Designing a minibinder against an endolysin

The surface this binder covers on the endolysin is mostly helical: a patch of tyrosine and valine side chains, bordered by charged residues, with a proline- and tyrosine-bearing loop to one side. The binder is a 68-residue miniprotein that lays two helices across it. Every structure and outcome here is a computer model's reading of the interface, and none comes from an experiment.

Target sequence: MAKFKLNEQRRAFLDAIAYCEGTDNGRQQTRNHGYDVVVGGSLFSDYSKHPDRLVRLRPGLSSTAAGRYQLLSRYYDVYKKQLGLPDFGPDSQDQIALQQISERKALEDIDAGRIESAVAKCNKTWASLPGSPYGQHTYSMAVFLEQFRKAGGKVAA

Starting binder: MSKRKKIIKKAIEKVEKLYQKADKAFEKLLEEAKKAGASDDTLVAIIRIDRDTSFEFNAVLNELEKLL

A model of the two together, with the target as the first chain:
């Protein structure tokens, strides 16, 4: 049984992360909601493991980020073992992301609709989230909240 | 380029090199900790600190860029 249940709030939060990471934003080519996206925009097809593909984005910058939430390959073995995951398929990717959110102590915030608080706790994990110091690669809170609500999430008053 | 801007650009380059070294060091640390049989909790803590360190380096770089 999966460690984390995927309620409407958590699904919406993950969808908003995927939008900000650029994997499921209506513009990135994908065959499966961003779960098959490699950093730089190419795709992978073998979900049995993390593709572990080093992509040179520009001189001095390379990355192995892959999947809907752009996990670095060096982290995959740790989460696979910890969570008992069979692969790097969509359900496994969701579980890893929820585990990372849990490590930031943001699951309760998400469930309760304290989304600005949840984002602030998670923006060290995902650089594109509001408040990250990555400049033009960081989205505004207004954009994040718009995507969260579009995905069915409810923000507390 | 002013003398002040040259000093700031040199500081940015130094911080970028430290960031690259830290990134490689965390990659090695995670690999060695896995080989040594570190607990899941320890490995996850290394991952978290790796990300936190990256965040703080980018925060410093962002502040230095504002001085140019």
């Amino acid at each position: 049984m999966a460690k984390f249940k995927l309620n409407e709030q958590r699904r919406a939060f993950l969808d908003a992360i995927a939008y900000c990471e650029g994997t499921d934003n209506g513009r990135q080519q994908t065959r499966n909601h961003g779960y098959d996206v490699v950093v730089g925009g190419s795709l992978f097809s073998d979900y049995s493991k993390h593709p572990d593909r080093l992509v040179r984005l520009r001189p001095g910058l390379s990355s192995t980020a892959a999947g809907r939430y752009q996990l670095l390959s060096r982290y995959y073995d740790v989460y696979k073992k910890q969570l008992g995951l069979p692969d790097f398929g969509p359900d496994s990717q969701d579980q890893i992301a929820l585990q990372q959110i849990s490590e930031r102590k943001a699951l309760e915030d998400i469930d309760a609709g304290r989304i600005e608080s949840a984002v602030a706790k998670c923006n060290k994990t995902w650089a594109s989230l509001p408040g990250s110091p990555y400049g033009q690669h960081t989205y505004s809170m207004a954009v994040f909240l718009e995507q969260f609500r579009k995905a069915g999430g409810k923000v507390a008053a | 380029m002013s003398k002040r801007k040259k000093i700031i650009k040199k500081a940015i380059e130094k911080v970028e090199k430290l960031y690259q070294k830290a990134d490689k060091a965390f990659e090695k640390l995670l690999e060695e900790a896995k080989k040594a049989g570190a607990s899941d909790d320890t490995l996850v803590a290394i991952i978290r600190i790796d990300r936190d360190t990256s965040f703080e380096f980018n925060a410093v770089l962002n502040e230095l860029e504002k001085l140019l």

In the starting model, the binder's second helix sets Ile47 against target Tyr75, Val78 and Tyr79, and Phe55 against target Asn123, Lys124 and Pro133. Binder Asp23 and Asp50 form salt bridges with target Arg74, binder Asp52 with target Arg104, and binder Lys34 with target Asp77. All substitutions are in the binder, and each round is built on and compared with the best design so far, the incumbent.

Round 1 tries Arg51Ile, and the predicted effect is positive. Both side chains lie against target Tyr75 from the second helix, while binder Lys34 loses its contact with target Val78. A compact hydrophobic residue plausibly suits the tyrosine ring better than a long cation does, especially with target Arg104 and Lys124 nearby. Ile51 is carried forward.

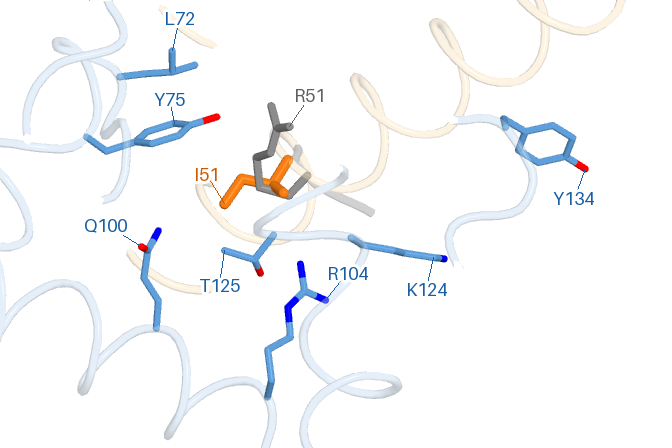
Arg51Ile near target Tyr75, Arg104 and Lys124, with the old side chain in gray, the new one in orange and target residues in blue. Here and below, any dashes link polar atoms that lie close in one sampled model; a bond that most other predictions lack is treated as absent in the text.

Round 2, Tyr19Arg/Ala59Gly, gives a predicted gain. On the first helix, Tyr19 has no stable partner, whereas Arg19 hydrogen-bonds to the backbone of target Gly60. On the second, Ala59 makes no lasting contact in the incumbent and Gly59 only grazes target Tyr134, while binder Asn62 gains a hydrogen bond to target Gln136. Arginine's reach to the loop is an appealing explanation, but the two substitutions cannot be separated. Both join the incumbent.

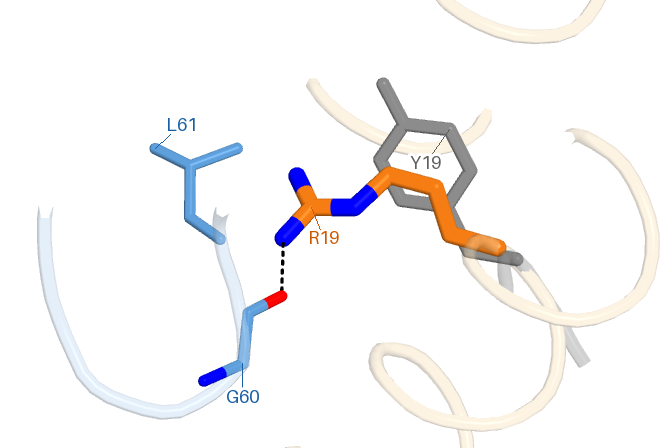
Tyr19Arg beside target Gly60 and Leu61.

In round 3, Lys34Met/Phe55Lys is inferior by the score. Met34, on the first helix, trades the salt bridge to target Asp77 for packing against that residue and target Val78. Lys55 keeps the phenylalanine's contacts with target Lys124 and Tyr134 but loses target Pro133, and binder Asn62 lets go of target Gln136. This round alone cannot say which substitution is responsible, and neither is kept.

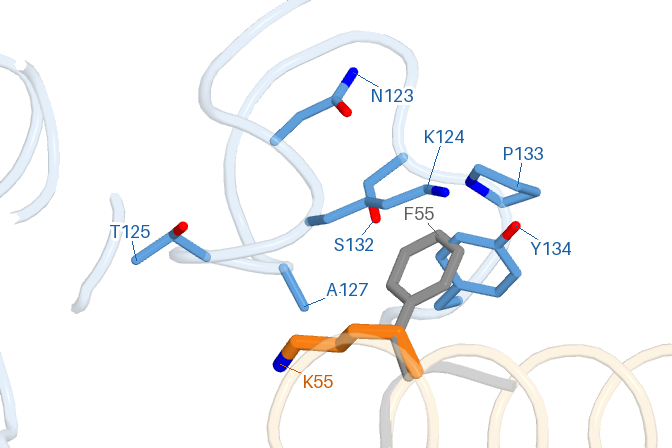
Phe55Lys with target Lys124, Pro133 and Tyr134.

Round 4 combines Ile47Val/Arg48Asp/Asp52Gly, for a large predicted loss. Val47 reaches the same three target residues as isoleucine with one carbon less. The salt bridge to target Arg104 moves from Asp52 to Asp48, leaving Gly52 without a partner. Binder Asp40 gains a bridge to target Lys81, and binder Glu27 comes off target Arg74. Thinner packing, a displaced charge or glycine's tendency to loosen a helix could each contribute.

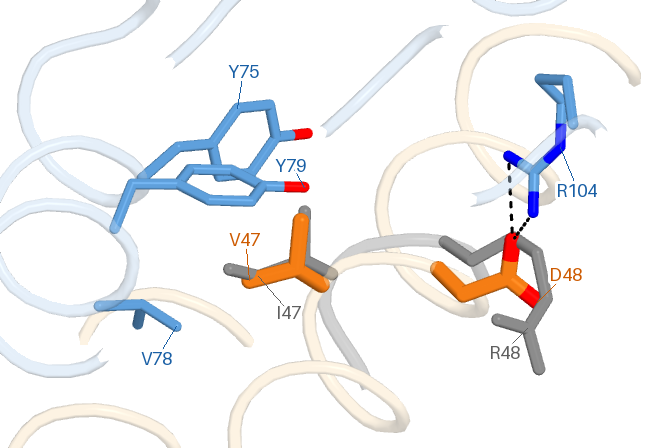
Ile47Val and Arg48Asp with target Tyr75, Val78, Tyr79 and Arg104.

Round 5 tests Asn62Glu, with essentially no predicted change. Asn62, late in the second helix, hydrogen-bonds to target Gln136 and the backbone of target Tyr134, while Glu62 simply rests against that tyrosine. These hydrogen bonds appear to be worth little, perhaps because water competes for them at the edge of the interface. The incumbent stays.

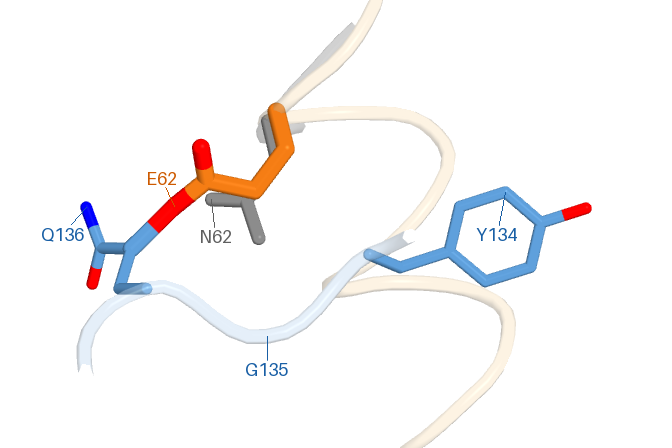
Asn62Glu next to target Tyr134, Gly135 and Gln136.

Round 6 takes Phe55Lys alone, and it is expected to reduce affinity. The phenyl ring contacts target Lys124, Pro133 and Tyr134; the lysine contacts target Ala127 and Tyr134, and binder Asn62 again loses its bond to target Gln136. A flexible cation is probably a poor match for a site that already holds a lysine. This substitution could account for round 3 by itself.

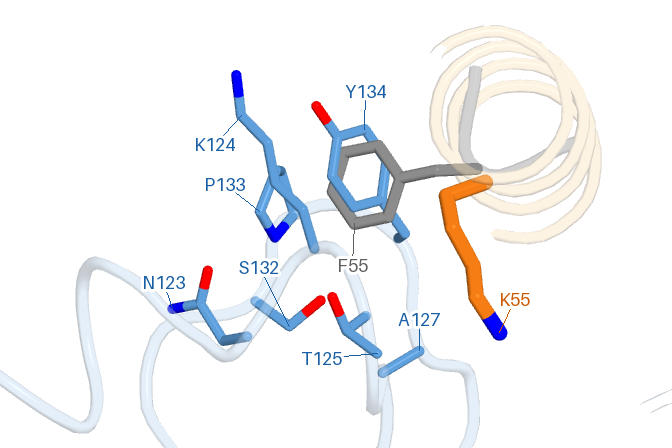
Phe55Lys among target Lys124, Ala127, Pro133 and Tyr134.

In round 7, Asn58Asp comes out about level with the incumbent and is not adopted. Asn58 only brushes target Tyr134 from the second helix, and Asp58 has no consistent contact, so there seems little to lose. Elsewhere, binder Arg48 comes close to the like charge of target Arg104 and binder Asn62 releases target Gln136, with no evident net cost.

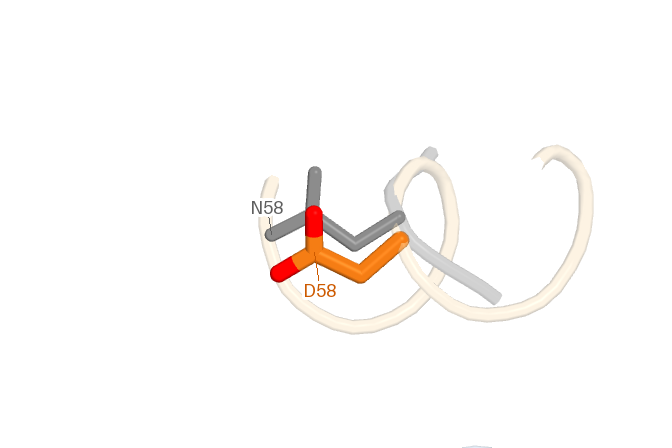
Asn58Asp, with no target residue close enough to be drawn.

Round 8 introduces Ile51Val/Phe55His/Gly59Asn, and the predicted effect is strongly negative. Val51 still meets target Tyr75, but His55 retains only target Lys124, giving up target Pro133 and Tyr134. Asn59 skims that proline instead of the tyrosine, and the bond from binder Asn62 to target Gln136 disappears. Reducing nonpolar surface at two positions at once is a likely cause, though no single substitution can be blamed.

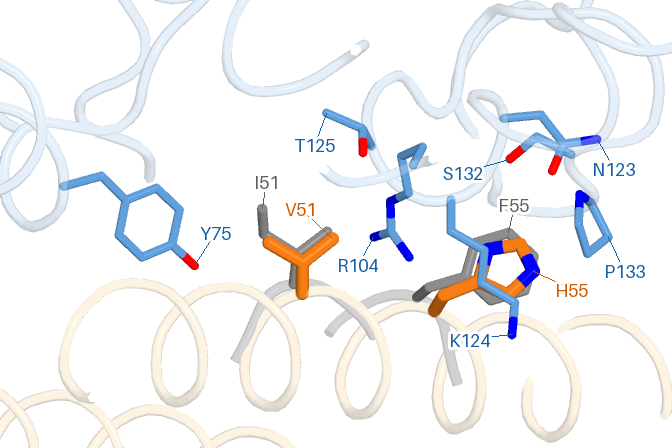
Phe55His and Ile51Val with target Tyr75, Lys124 and Pro133.

Round 9, Asp52Ala/Asn62Glu, is far inferior by the score. Ala52 cannot form the salt bridge to target Arg104 and makes only glancing contact with target Tyr134. Glu62 lies against target Gln136 without the asparagine's hydrogen bonds. Since Asn62Glu is neutral alone, the loss points to Asp52, whose carboxylate presumably offsets a positively charged part of the target.

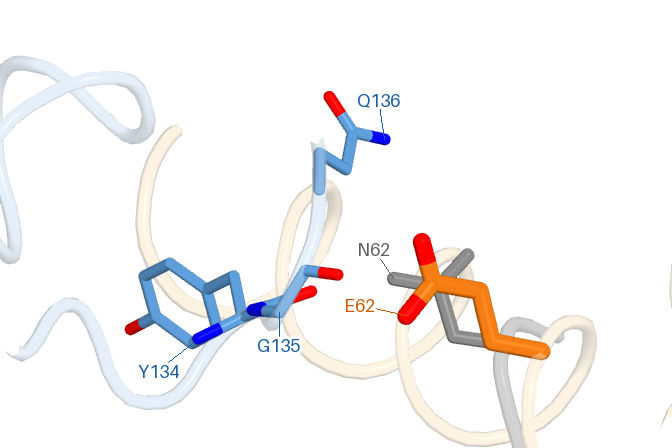
Asn62Glu alongside target Tyr134, Gly135 and Gln136.

Round 10 tries Arg19Gln/Ile47Val/Phe55His and yields a predicted loss. Gln19 drops the hydrogen bond to target Gly60, Val47 keeps the isoleucine's partners, and His55 holds target Lys124 and Tyr134 but not Pro133. Binder Asp40 picks up a salt bridge to target Lys81, which apparently does not compensate. The cost could lie with any of the three.

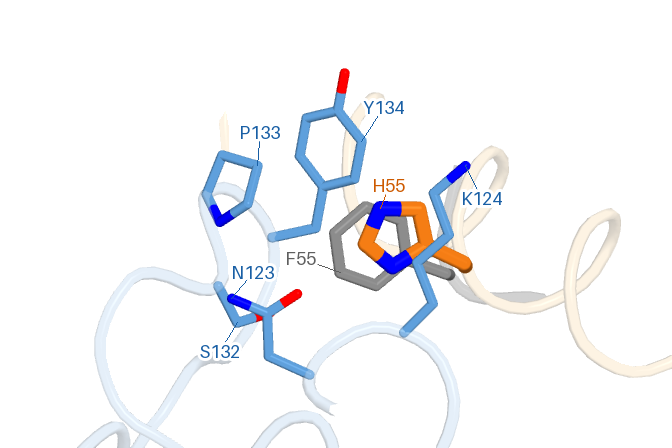
Phe55His near target Lys124, Pro133 and Tyr134.

For Arg48His/Asn58Asp in round 11, the predicted effect is neutral. Arg48 has only marginal contact with target Arg104, whereas His48 sits against target Glu103 and hydrogen-bonds to it. Asp58 again finds no partner, and binder Asn62 loses its bond to target Gln136. Histidine looks the better chemical match, but the added contact brings no clear advantage here, so the incumbent stands.

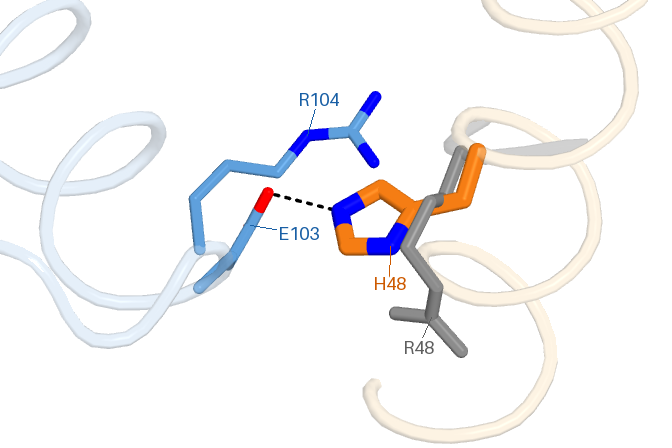
Arg48His beside target Glu103 and Arg104.

Round 12, Ser54Leu/Phe55Lys, is expected to reduce affinity sharply. Ser54 has no regular target contact, and the bulkier leucine hardly reaches target Arg74. Lys55 behaves as in round 6, leaving target Lys124 and Pro133 for target Ala127, with the same lost bond at binder Asn62. The drop is larger than for Phe55Lys alone, suggesting that Leu54 adds a cost that its contacts do not explain.

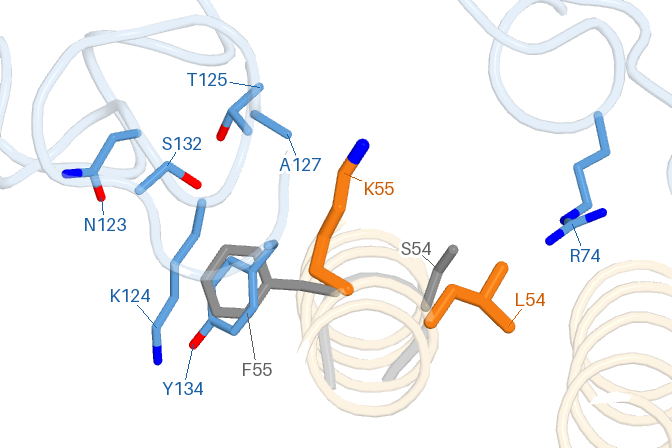
Phe55Lys and Ser54Leu with target Arg74, Lys124, Ala127 and Tyr134.

Round 13 makes the substitution Val44Ile, and the prediction hardly moves. Val44, early in the second helix, contacts target Glu103, and isoleucine extends this to target Val78, Tyr79 and Gln82. There seems to be room for the extra carbon, but touching more residues does not necessarily improve a design. Val44 remains.

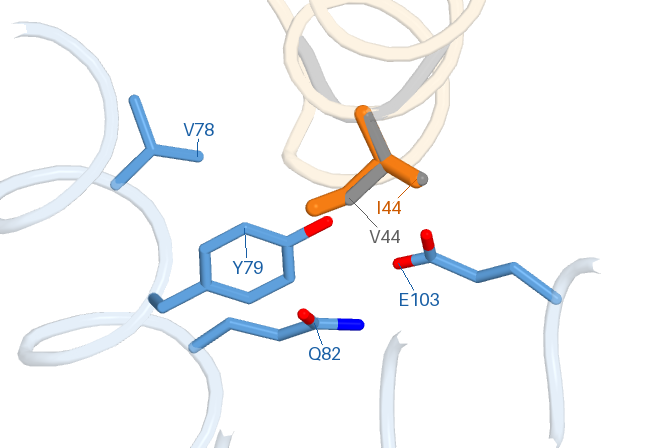
Val44Ile among target Val78, Tyr79, Gln82 and Glu103.

In round 14, Ile47Leu produces a large predicted loss. Leucine meets the same target residues, Tyr75, Val78 and Tyr79, yet binder Glu27 loses target Arg74 and binder Asn62 loses its bond to target Gln136. The local contacts do not explain so large an effect. Because the two side chains are isomers that differ in where they branch, a reasonable inference is that this patch is sensitive to shape and that leucine alters how the helices sit.

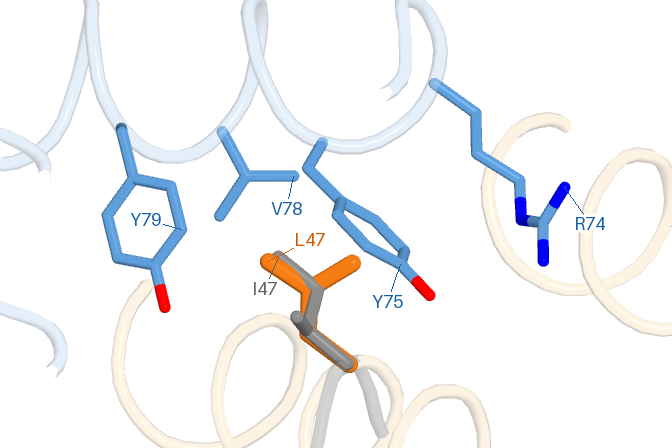
Ile47Leu with target Arg74, Tyr75, Val78 and Tyr79.

Round 15, Gly59Ser, is about even by the score. Serine rests on target Tyr134, which glycine scarcely reaches. A small side chain appears to be tolerated beside this loop without adding much, and Gly59 is retained.

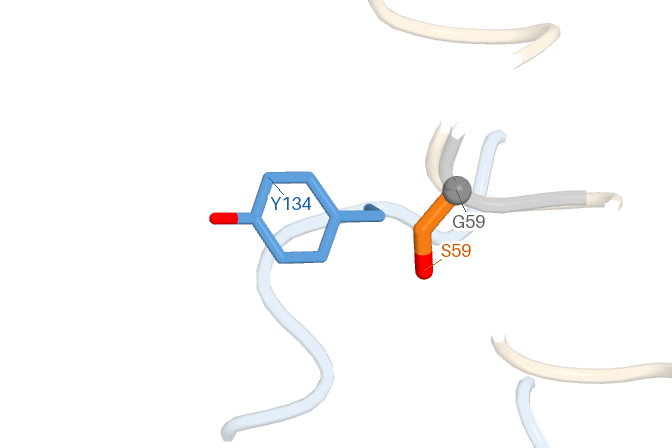
Gly59Ser next to target Tyr134.

Round 16 tests Leu30Val/Lys34Asn/Asp50Glu, with a strongly negative predicted effect. On the first helix, Leu30 lies against target Arg74 and Tyr75, but Val30 only grazes target Val78. Asn34 gives up the bridge to target Asp77 and just brushes target Lys81. Glu50 preserves the aspartate's salt bridge to target Arg74 and hydrogen bond to target Tyr75. Binder Asp40 and Val44 gain contacts with target Lys81 and Tyr79, respectively. The shorter side chains may leave the first helix poorly supported, although the extra length of Glu50 could also matter.

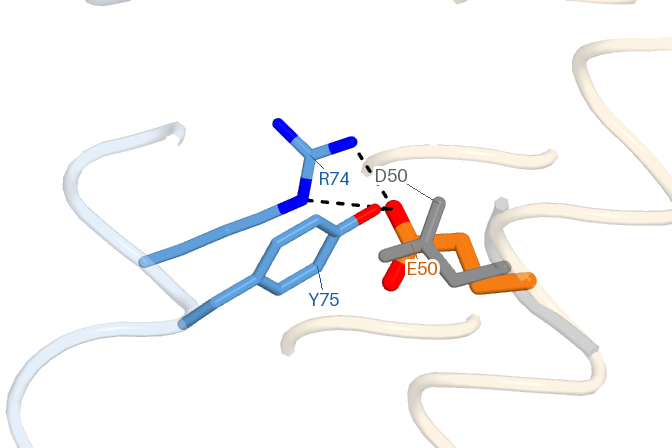
Asp50Glu with target Arg74 and Tyr75.

Round 17 combines Lys34Met/Arg48His/Glu65Asp and is expected to enhance affinity. Met34 replaces a salt bridge with packing across target Asp77, Val78 and Lys81. His48 hydrogen-bonds to target Glu103 and lies against both it and target Arg104, while Asp65 loses the glutamate's hydrogen bond to target Gln136. Binder Asp52 switches its salt bridge from target Arg104 to target Lys124, which binder Ile51 now also touches, and binder Asn62 releases target Gln136. Broader packing may explain the gain, but none of the three substitutions is tested alone. All enter the incumbent.

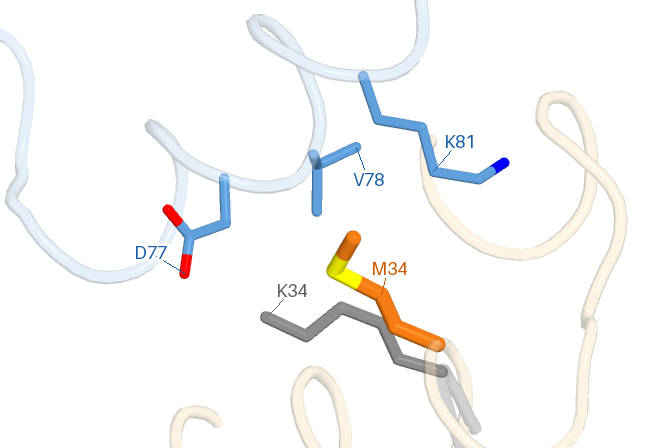
Lys34Met against target Asp77, Val78 and Lys81.

In round 18, Phe55Asn brings no appreciable predicted gain or loss. Asn55 leaves target Pro133, keeps target Tyr134 and hydrogen-bonds to the backbone of target Lys124. Binder Asn62 gains a bond to the backbone of target Gly135, while binder Ile51 and Asp52 lose their contacts with target Lys124. The new hydrogen bonds may balance those losses, so an aromatic ring is apparently not essential in this background. Phe55 stays.

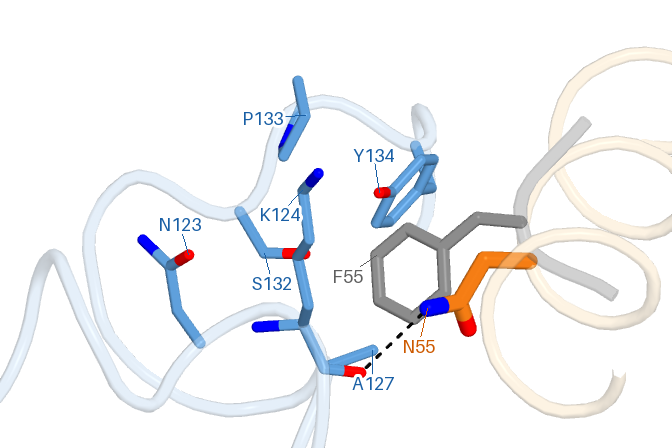
Phe55Asn among target Lys124, Pro133 and Tyr134.

The best design overall is the one from round 17. It carries Tyr19Arg/Lys34Met/Arg48His/Arg51Ile/Ala59Gly/Glu65Asp, is far superior to the start by the score, and has a confidently predicted interface.

Final binder: MSKRKKIIKKAIEKVEKLRQKADKAFEKLLEEAMKAGASDDTLVAIIHIDIDTSFEFNGVLNELDKLL

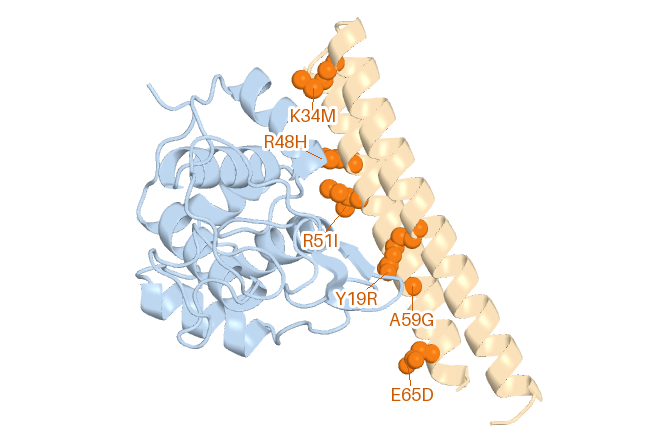
The whole final complex, with the target in pale blue, the binder in pale orange and side chains that differ from the start as orange spheres.

The predictions favor a binder that covers target Tyr75, Val78 and Tyr79 with closely fitting hydrophobic side chains. The clearest evidence is for isoleucine at binder positions 47 and 51, with Leu30, Met34 and Leu43 packing around them. Beside this patch they favor acidic groups facing the target's cations: binder Asp23 and Asp50 at target Arg74, and especially binder Asp52 near target Arg104 and Lys124. Binder Arg19 and His48 add hydrogen bonds to target Gly60 and Glu103, though, like Met34, they show a predicted benefit only in combinations.

At binder position 55, the predictions accept phenylalanine or an asparagine that bonds to the target backbone, and disfavor lysine. They also argue against leucine at 47, removing the acid at 52, and combinations that shrink the hydrophobic residues at 30, 47 or 51. Binder positions 44, 58, 59 and 62 each tolerate the modest single substitution tried there, with no predicted advantage.